User: Which surface of holo-[acyl-carrier-protein] synthase from Actinomycetes does this 63-residue minibinder have to cover?

Target: MAVVGVGVDVVDVDRFAATLSRTPGIAMRLFTPAERGLARPERLAARFAAKEAVAKVLGAPPGLEWHDAEVVLATGGRPSLRIRGTVAAAAQRLDIASWHLSLTHDGGVAIAMVVAES

Starting binder: MRYTILFNLVFEDGSVSWFLDYLTDPSVAGARRYIRPGVRYLSADIFDEDGEFLRSERVDLNR

Backbone model:
């Protein structure tokens, strides 16, 4: 078992929230229905950061779909990644067997860090 | 009339950057202004003035 990649991304919460308010279709494009149901701007910003961090781990290949990297809540409310479709296919080509996710928000920003292991 | 465009830039070093712009011309030709040294490709998700998703466009600069 070895680390295949690490990705991190930072999103300005207020700017992201303003974007979602001005252009409602962005939330539908980026987030699954379950993710959108969480509603809090900092939590949506963190989820967007997570999707970007996943892309960085994969070396940002073309054709990744936003919904194919979904942030879900495990028992106890801890976030984790559900990987499917285009993202799962890219992960398989890199022999990724597991994903680890951490999210935080403070000081007006949301941050996601992703670690992928073989 | 202004469109909202969510850009994703992918660089030759594997890094990724995203940003939003509001343009009257929502074409990939207008996106050329964001092509900088080191960009491998970019993608654009385009939304109309009412916020409805219209289409995705992609330019691969790996040539």
């Amino acid at each position: 078992m070895a680390v295949v990649g690490v990705g991190v991304d930072v999103v300005d919460v207020d700017r992201f929230a303003a974007t979602l308010s001005r252009t409602p279709g962005i939330a539908m494009r980026l987030f699954t229905p379950a993710e959108r149901g969480l509603a809090r701007p900092e939590r949506l910003a963190a989820r967007f950061a997570a999707k970007e961090a996943v892309a960085k781990v994969l070396g940002a290949p073309p054709g990744l779909e936003w919904h194919d990297a979904e942030v879900v809540l495990a028992t106890g409310g801890r976030p984790s990644l559900r990987i499917r479709g285009t993202v799962a296919a890219a992960a398989q080509r890199l022999d990724i067997a597991s994903w680890h996710l951490s999210l935080t928000h403070d000081g007006g920003v949301a941050i996601a860090m992703v670690v992928a292991e073989s | 009339m202004r469109y909202t465009i969510l850009f994703n830039l992918v660089f030759e070093d594997g890094s990724v950057s995203w940003f939003l712009d509001y343009l009257t011309d929502p074409s990939v030709a207008g996106a050329r202004r964001y092509i900088r040294p080191g960009v491998r490709y970019l993608s654009a998700d385009i939304f109309d003035e009412d916020g409805e998703f219209l289409r995705s466009e992609r330019v691969d600069l790996n040539r």

Reply: The site is largely helical, taking in target residues between Arg15 and Leu30, between Phe48 and Lys56, and Trp66, along with the loop from Gly59 to Gly63. All structures and binding outcomes here are computed predictions, not measurements. Each variant is compared with the parent sequence, meaning the best design so far.

User: What happens with F47L and R58L, in the binder's third and fourth strands?

Reply: Phe47 and Arg58 have no contacts to describe, because the starting binder cannot be placed reliably on the target. The variant is a poorer predicted binder. Its placement is also uncertain, so contacts cannot explain the decline, and the starting design remains the parent sequence.

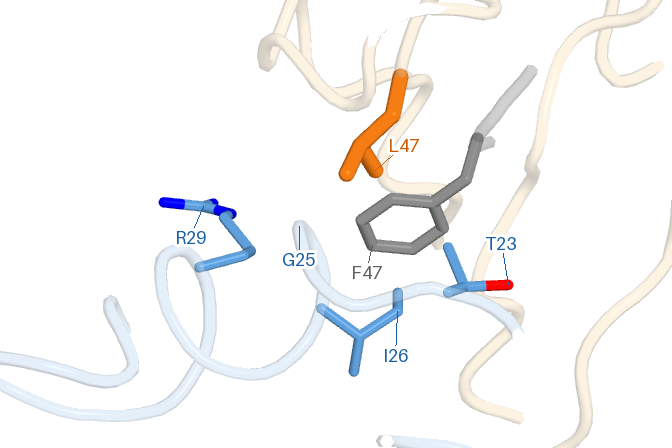
The F47L swap, with the old side chain in gray, the new one in orange, and target Thr23, Gly25, Ile26 and Arg29 in blue. Throughout, dashed lines are the polar contacts of just the one model drawn; some don't hold up in repeat predictions, and the text doesn't count them.

User: What about T4D, in the first strand, with R58I?

Reply: Neither Thr4 nor Arg58 has a defined partner in the parent sequence. This pair is computed to be favorable, and both swaps are carried forward. The binder now takes a definite position: Asp4 forms a salt bridge with target Arg22 and lies against target Thr23, hydrogen bonding to it, while Ile58 rests on target Pro62. A carboxylate suits the arginine and a nonpolar side chain suits the proline ring, so either swap or both may be responsible.

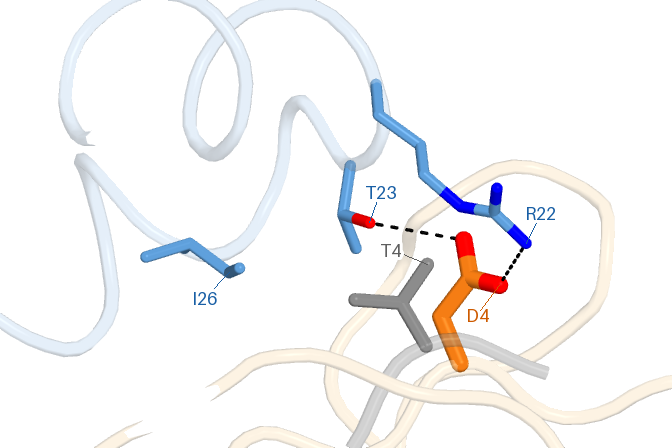
The T4D swap beside target Arg22, Thr23 and Ile26.

User: How do R2D and D4E fare together?

Reply: Binder Arg2, in a loop, sits near the like charge of target Arg22, while Asp4 engages target Arg22 and Thr23. The result is a far poorer predicted binder, which is set aside. It no longer settles into a dependable position. Glutamate may be too long to satisfy both partners of Asp4, but its effect cannot be separated from that of R2D.

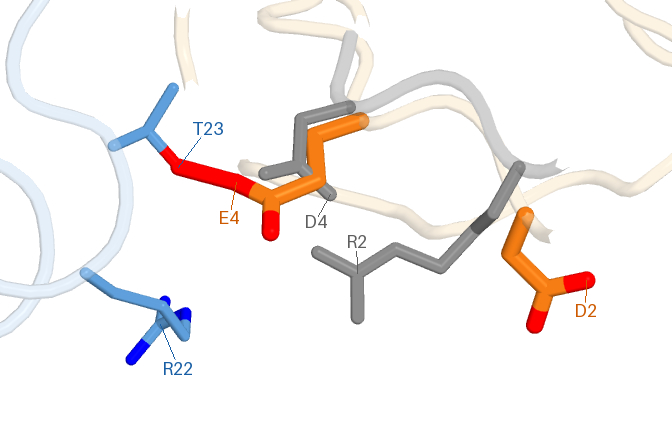
The D4E and R2D swaps with target Arg22 and Thr23.

User: And V16I alone, in the second strand?

Reply: Binder Val16 leans against target Lys56. The swap gives a better predicted binder and joins the parent sequence. Ile16 has the same partner, and its extra carbon probably covers more of the lysine's hydrocarbon stem.

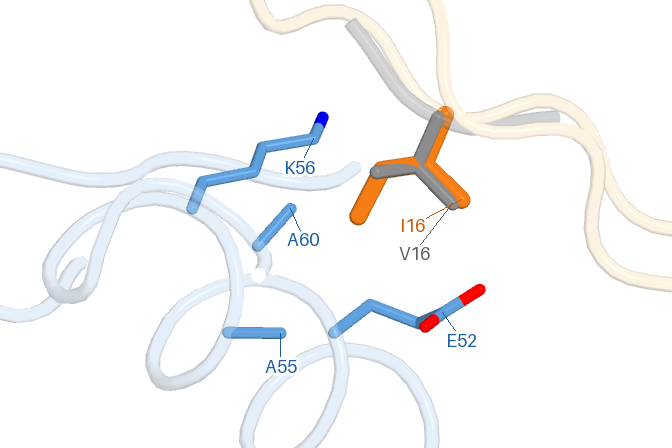
The V16I swap among target Glu52, Ala55, Lys56 and Ala60.

User: What does F19I do, further along that strand?

Reply: Binder Phe19 only grazes target Arg15. Replacing it is computed to be unfavorable, so phenylalanine stays. Ile19 makes similarly faint contact, but neighboring binder Leu20 loses its contact with target Arg22, suggesting an indirect effect on how the strand lies.

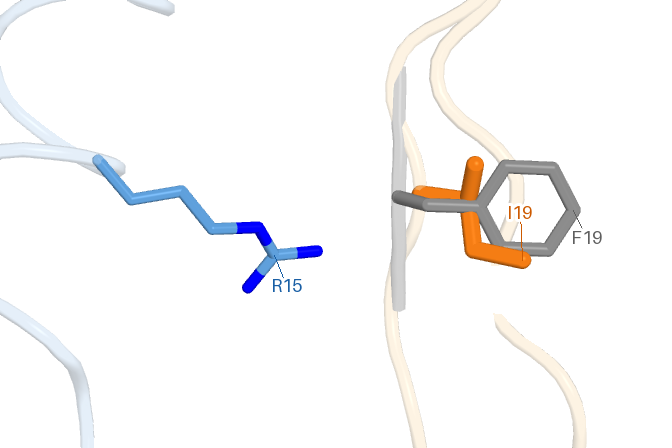
The F19I swap near target Arg15.

User: How about W18Y, next door?

Reply: Binder Trp18 nestles among target Arg15, Phe16, Thr19 and Phe48, with a backbone hydrogen bond to Arg15. With tyrosine there, the design is a poorer predicted binder and is dropped. Tyr18 keeps the hydrogen bond and most of the packing but misses Thr19, and binder Ser56 loses its hydrogen bond to target Arg29. The smaller ring likely fills this patch less completely.

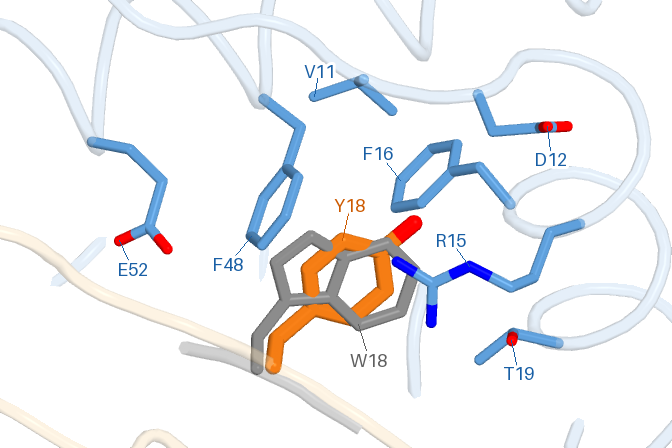
The W18Y swap with target residues including Arg15, Phe16, Thr19 and Phe48.

User: What comes of Y22P with L61A?

Reply: Binder Tyr22, in the second strand, just brushes target Arg22, and binder Leu61 is in a loop with no consistent target partner. Together the swaps are computed to be favorable, and both are kept. Pro22 sits more closely against the arginine, while Ala61 has no lasting contact. Proline may help by restricting the backbone, though this variant alone cannot divide the credit.

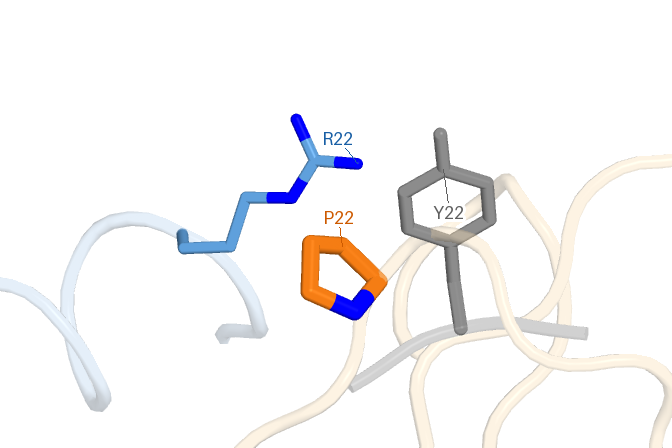
The binder's Y22P swap next to the target's Arg22.

User: What is the prediction for R40G and G51L?

Reply: Binder Arg40, in the third strand, hydrogen bonds to the backbone of target Gly59 and Ala60. Binder Gly51, in a loop, shares a backbone-to-backbone hydrogen bond with target Gly25. This variant is a much poorer predicted binder, so the parent sequence stands. Gly40 lets go of the target, whereas Leu51 keeps its bond and adds contact with target Thr23 and Pro24. Losing the arginine's bonds is a plausible cause, but leucine could also strain a loop suited to glycine.

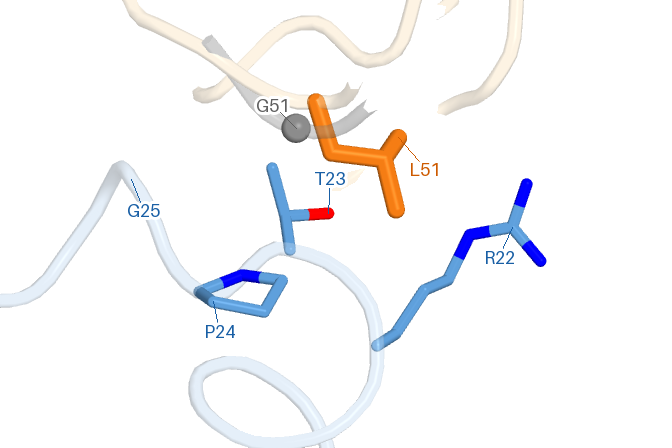
The G51L swap alongside target Arg22, Thr23, Pro24 and Gly25.

User: And A31L, in the binder's helix?

Reply: Ala31 has no persistent contact with the target. Leucine here is computed to be favorable and enters the parent sequence. It has no regular target partner either, and binder Pro22 eases away from target Arg22, so the contacts do not explain the gain. Better packing within the binder is one possibility.

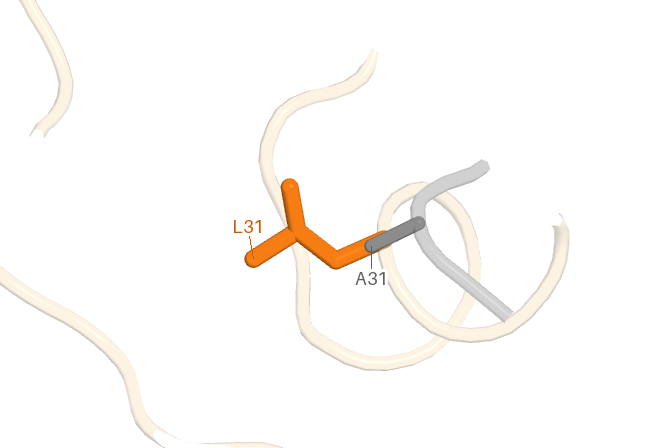
The A31L swap, with no target residue close enough to draw.

User: How does W18T do when paired with G51H?

Reply: Binder Trp18 covers target Arg15, Phe16, Thr19 and Phe48, and binder Gly51 bonds to the backbone of target Gly25. The combination is computed to be strongly unfavorable and is not kept. Of the tryptophan's partners, Thr18 retains only Phe48, though it adds a hydrogen bond to target Glu52. His51 preserves the backbone bond and meets target Thr23 and Pro24. Given W18Y, losing the large ring probably hurts, although the histidine may contribute.

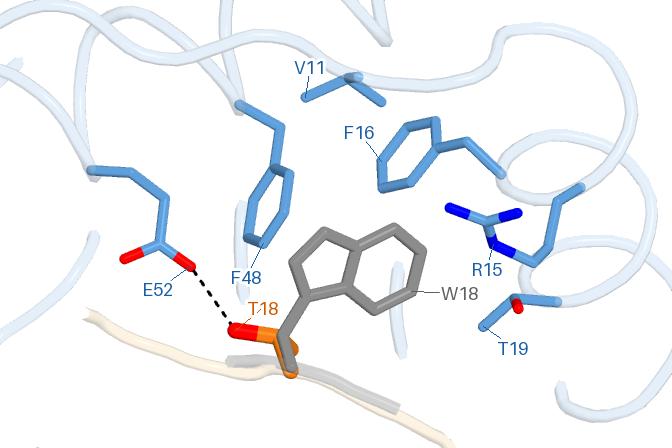
The W18T swap with target residues including Arg15, Phe16, Thr19, Phe48 and Glu52.

User: What if I16V and P22Y restore the starting residues at those positions?

Reply: Binder Ile16 lies against target Lys56, and binder Pro22 now only skims target Arg22. The reversal yields a poorer predicted binder, so isoleucine and proline remain. Val16 and Tyr22 keep those same contacts, but binder Leu20 parts from target Ile26. This agrees with the earlier advantage of isoleucine, without establishing how much proline adds.

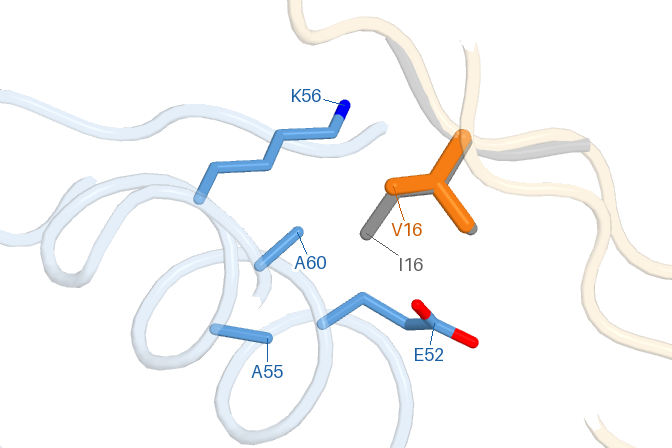
The I16V swap near target Glu52, Ala55, Lys56 and Ala60.

User: What about Y41L, in the third strand?

Reply: Binder Tyr41 hydrogen bonds to the backbone of target Ala60 and Pro61 and rests against Pro61 and Pro62. Leucine makes this a far poorer predicted binder, and tyrosine is retained. Leu41 finds no stable partner, and binder Ile58 loses target Pro62, even as binder Arg40 and Leu42 gain packing against target Ala60. Tyrosine seems to suit this loop by offering both a ring for the prolines and a hydroxyl for the backbone.

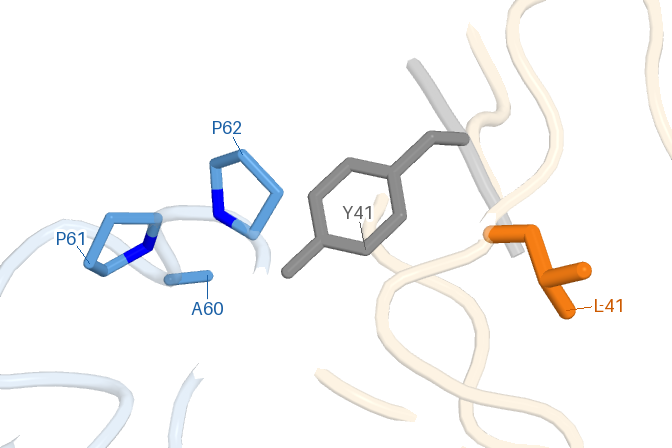
The Y41L swap beside target Ala60, Pro61 and Pro62.

User: And S56E, in the fourth strand?

Reply: Binder Ser56 hydrogen bonds to target Arg29. Predicted binding is essentially unchanged, and the parent sequence keeps serine. Glu56 makes a salt bridge with Arg29 but also comes near the negative charge of target Glu65, so attraction and repulsion may cancel.

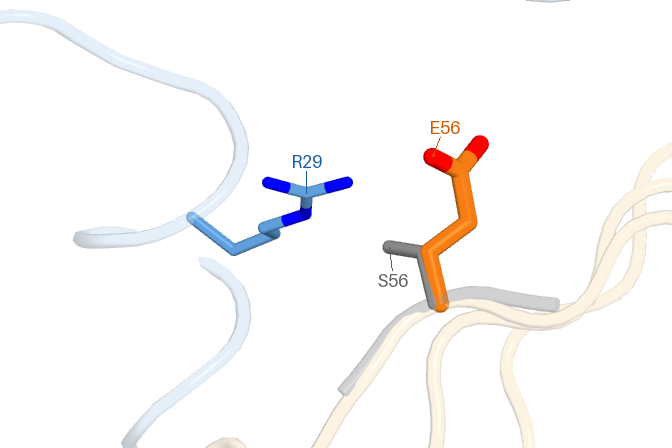
The S56E swap with target Arg29.

User: What follows from N8F together with F47R?

Reply: Binder Asn8, in the first strand, touches target Trp66, while binder Phe47 lies across target Thr23, Gly25, Ile26 and Arg29. These swaps are computed to be highly unfavorable and are discarded. The binder's position becomes too uncertain to assign contacts. Arg47 might repel target Arg29, and Phe8 might crowd the tryptophan, but neither effect is isolated.

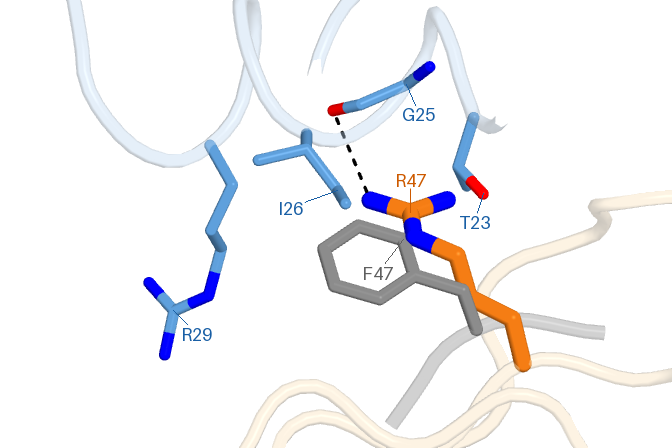
The F47R swap among target Thr23, Gly25, Ile26 and Arg29.

User: How do F19H and F53I compare with the parent sequence?

Reply: Binder Phe19 makes glancing contact with target Arg15, and binder Phe53, in a loop, rests on target Arg29. The variant is a much poorer predicted binder and goes no further. Ile53 still meets Arg29, but His19 disengages and the whole binder shifts. Its Asp4 trades packing against target Thr23 for Ile26, and its Leu6 reaches target Phe48 and Trp66. Meanwhile, binder Asn8 leaves Trp66, and binder Trp18 loses its backbone hydrogen bond to Arg15. One or both phenylalanines may therefore help set the binder's orientation.

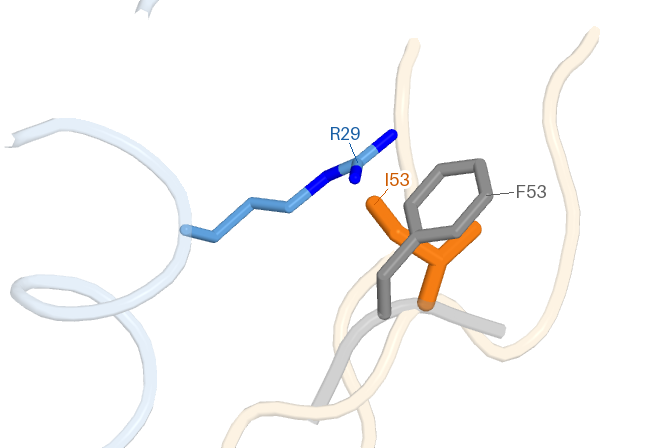
The F53I swap near target Arg29, with the old binder overlaid on the new pose.

User: What about G14Y and P22D, both in the second strand?

Reply: Binder Gly14 lightly touches target Lys56, as binder Pro22 does target Arg22. The pair is computed to be very unfavorable, leaving the parent sequence as it is. No reliable placement emerges, so there is no evidence that Asp22 pairs with the arginine. Glycine and proline both have unusual backbone preferences, and replacing either could disturb the strand.

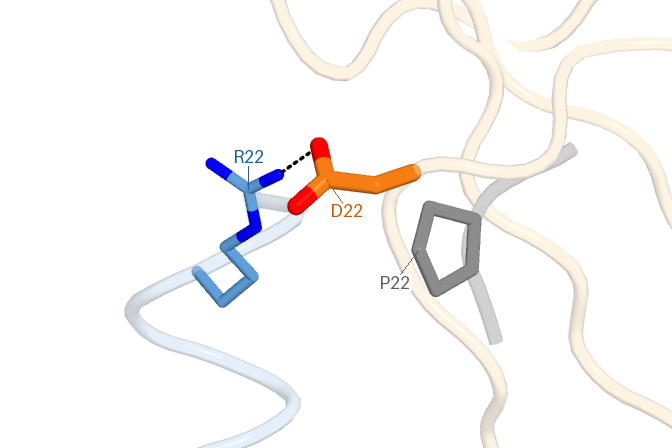
The binder's P22D swap beside the target's Arg22.

User: And F47I on its own?

Reply: Binder Phe47 spans target Thr23, Gly25, Ile26 and Arg29. The isoleucine variant is a poorer predicted binder and is not adopted. Ile47 reaches only Thr23, which suggests that being nonpolar is not enough and that the broad, flat ring matters.

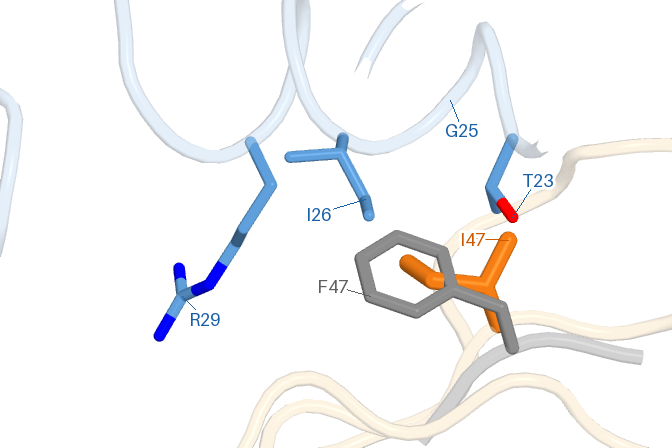
The F47I swap with target Thr23, Gly25, Ile26 and Arg29.

User: Which design is best overall?

Reply: It is the one carrying T4D, V16I, Y22P, A31L, R58I and L61A, a far better predicted binder than the start, with a confidently modelled interface.

Final binder: MRYDILFNLVFEDGSISWFLDPLTDPSVAGLRRYIRPGVRYLSADIFDEDGEFLRSEIVDANR

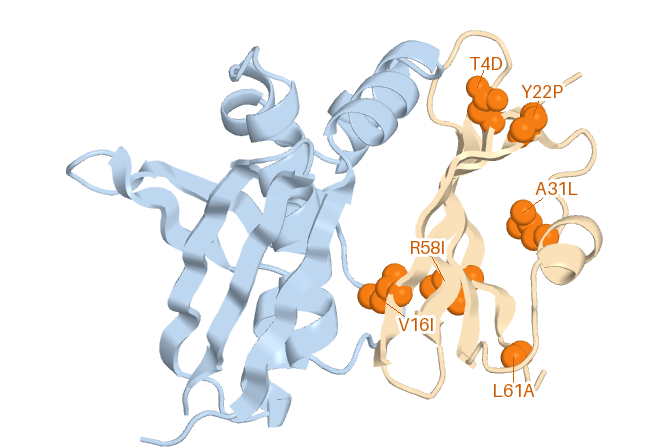
The whole final complex, with the target in pale blue, the binder in pale orange, and side chains that differ from the start as orange spheres.

User: What does this target want from a binder?

Reply: The predictions favor large aromatic side chains at three binder positions: Trp18 against target Arg15, Phe16, Thr19 and Phe48, Tyr41 on the target loop from Ala60 to Pro62, and Phe47 over target Thr23, Gly25, Ile26 and Arg29. Single swaps also support binder Ile16 against target Lys56, along with binder Phe19 and Leu31, whose benefits appear indirect.

Other preferences rest on paired swaps and are less certain. They include a short acidic side chain at binder position 4 for target Arg22 and Thr23, a nonpolar one at 58 for target Pro62, and arginine at 40 for the backbone of target Gly59 and Ala60. The modelled interface also uses binder Leu6 and Leu20 around target Ile26, and binder Asp45 for a salt bridge to target Arg29 and a hydrogen bond to Trp66, though no variant tests these.

The predictions argue against shrinking the interface aromatics and, more tentatively, against putting positive charge beside target Arg29 or replacing binder Gly14, Pro22 or Gly51. They give no clear reward for an added salt bridge that also brings like charges together.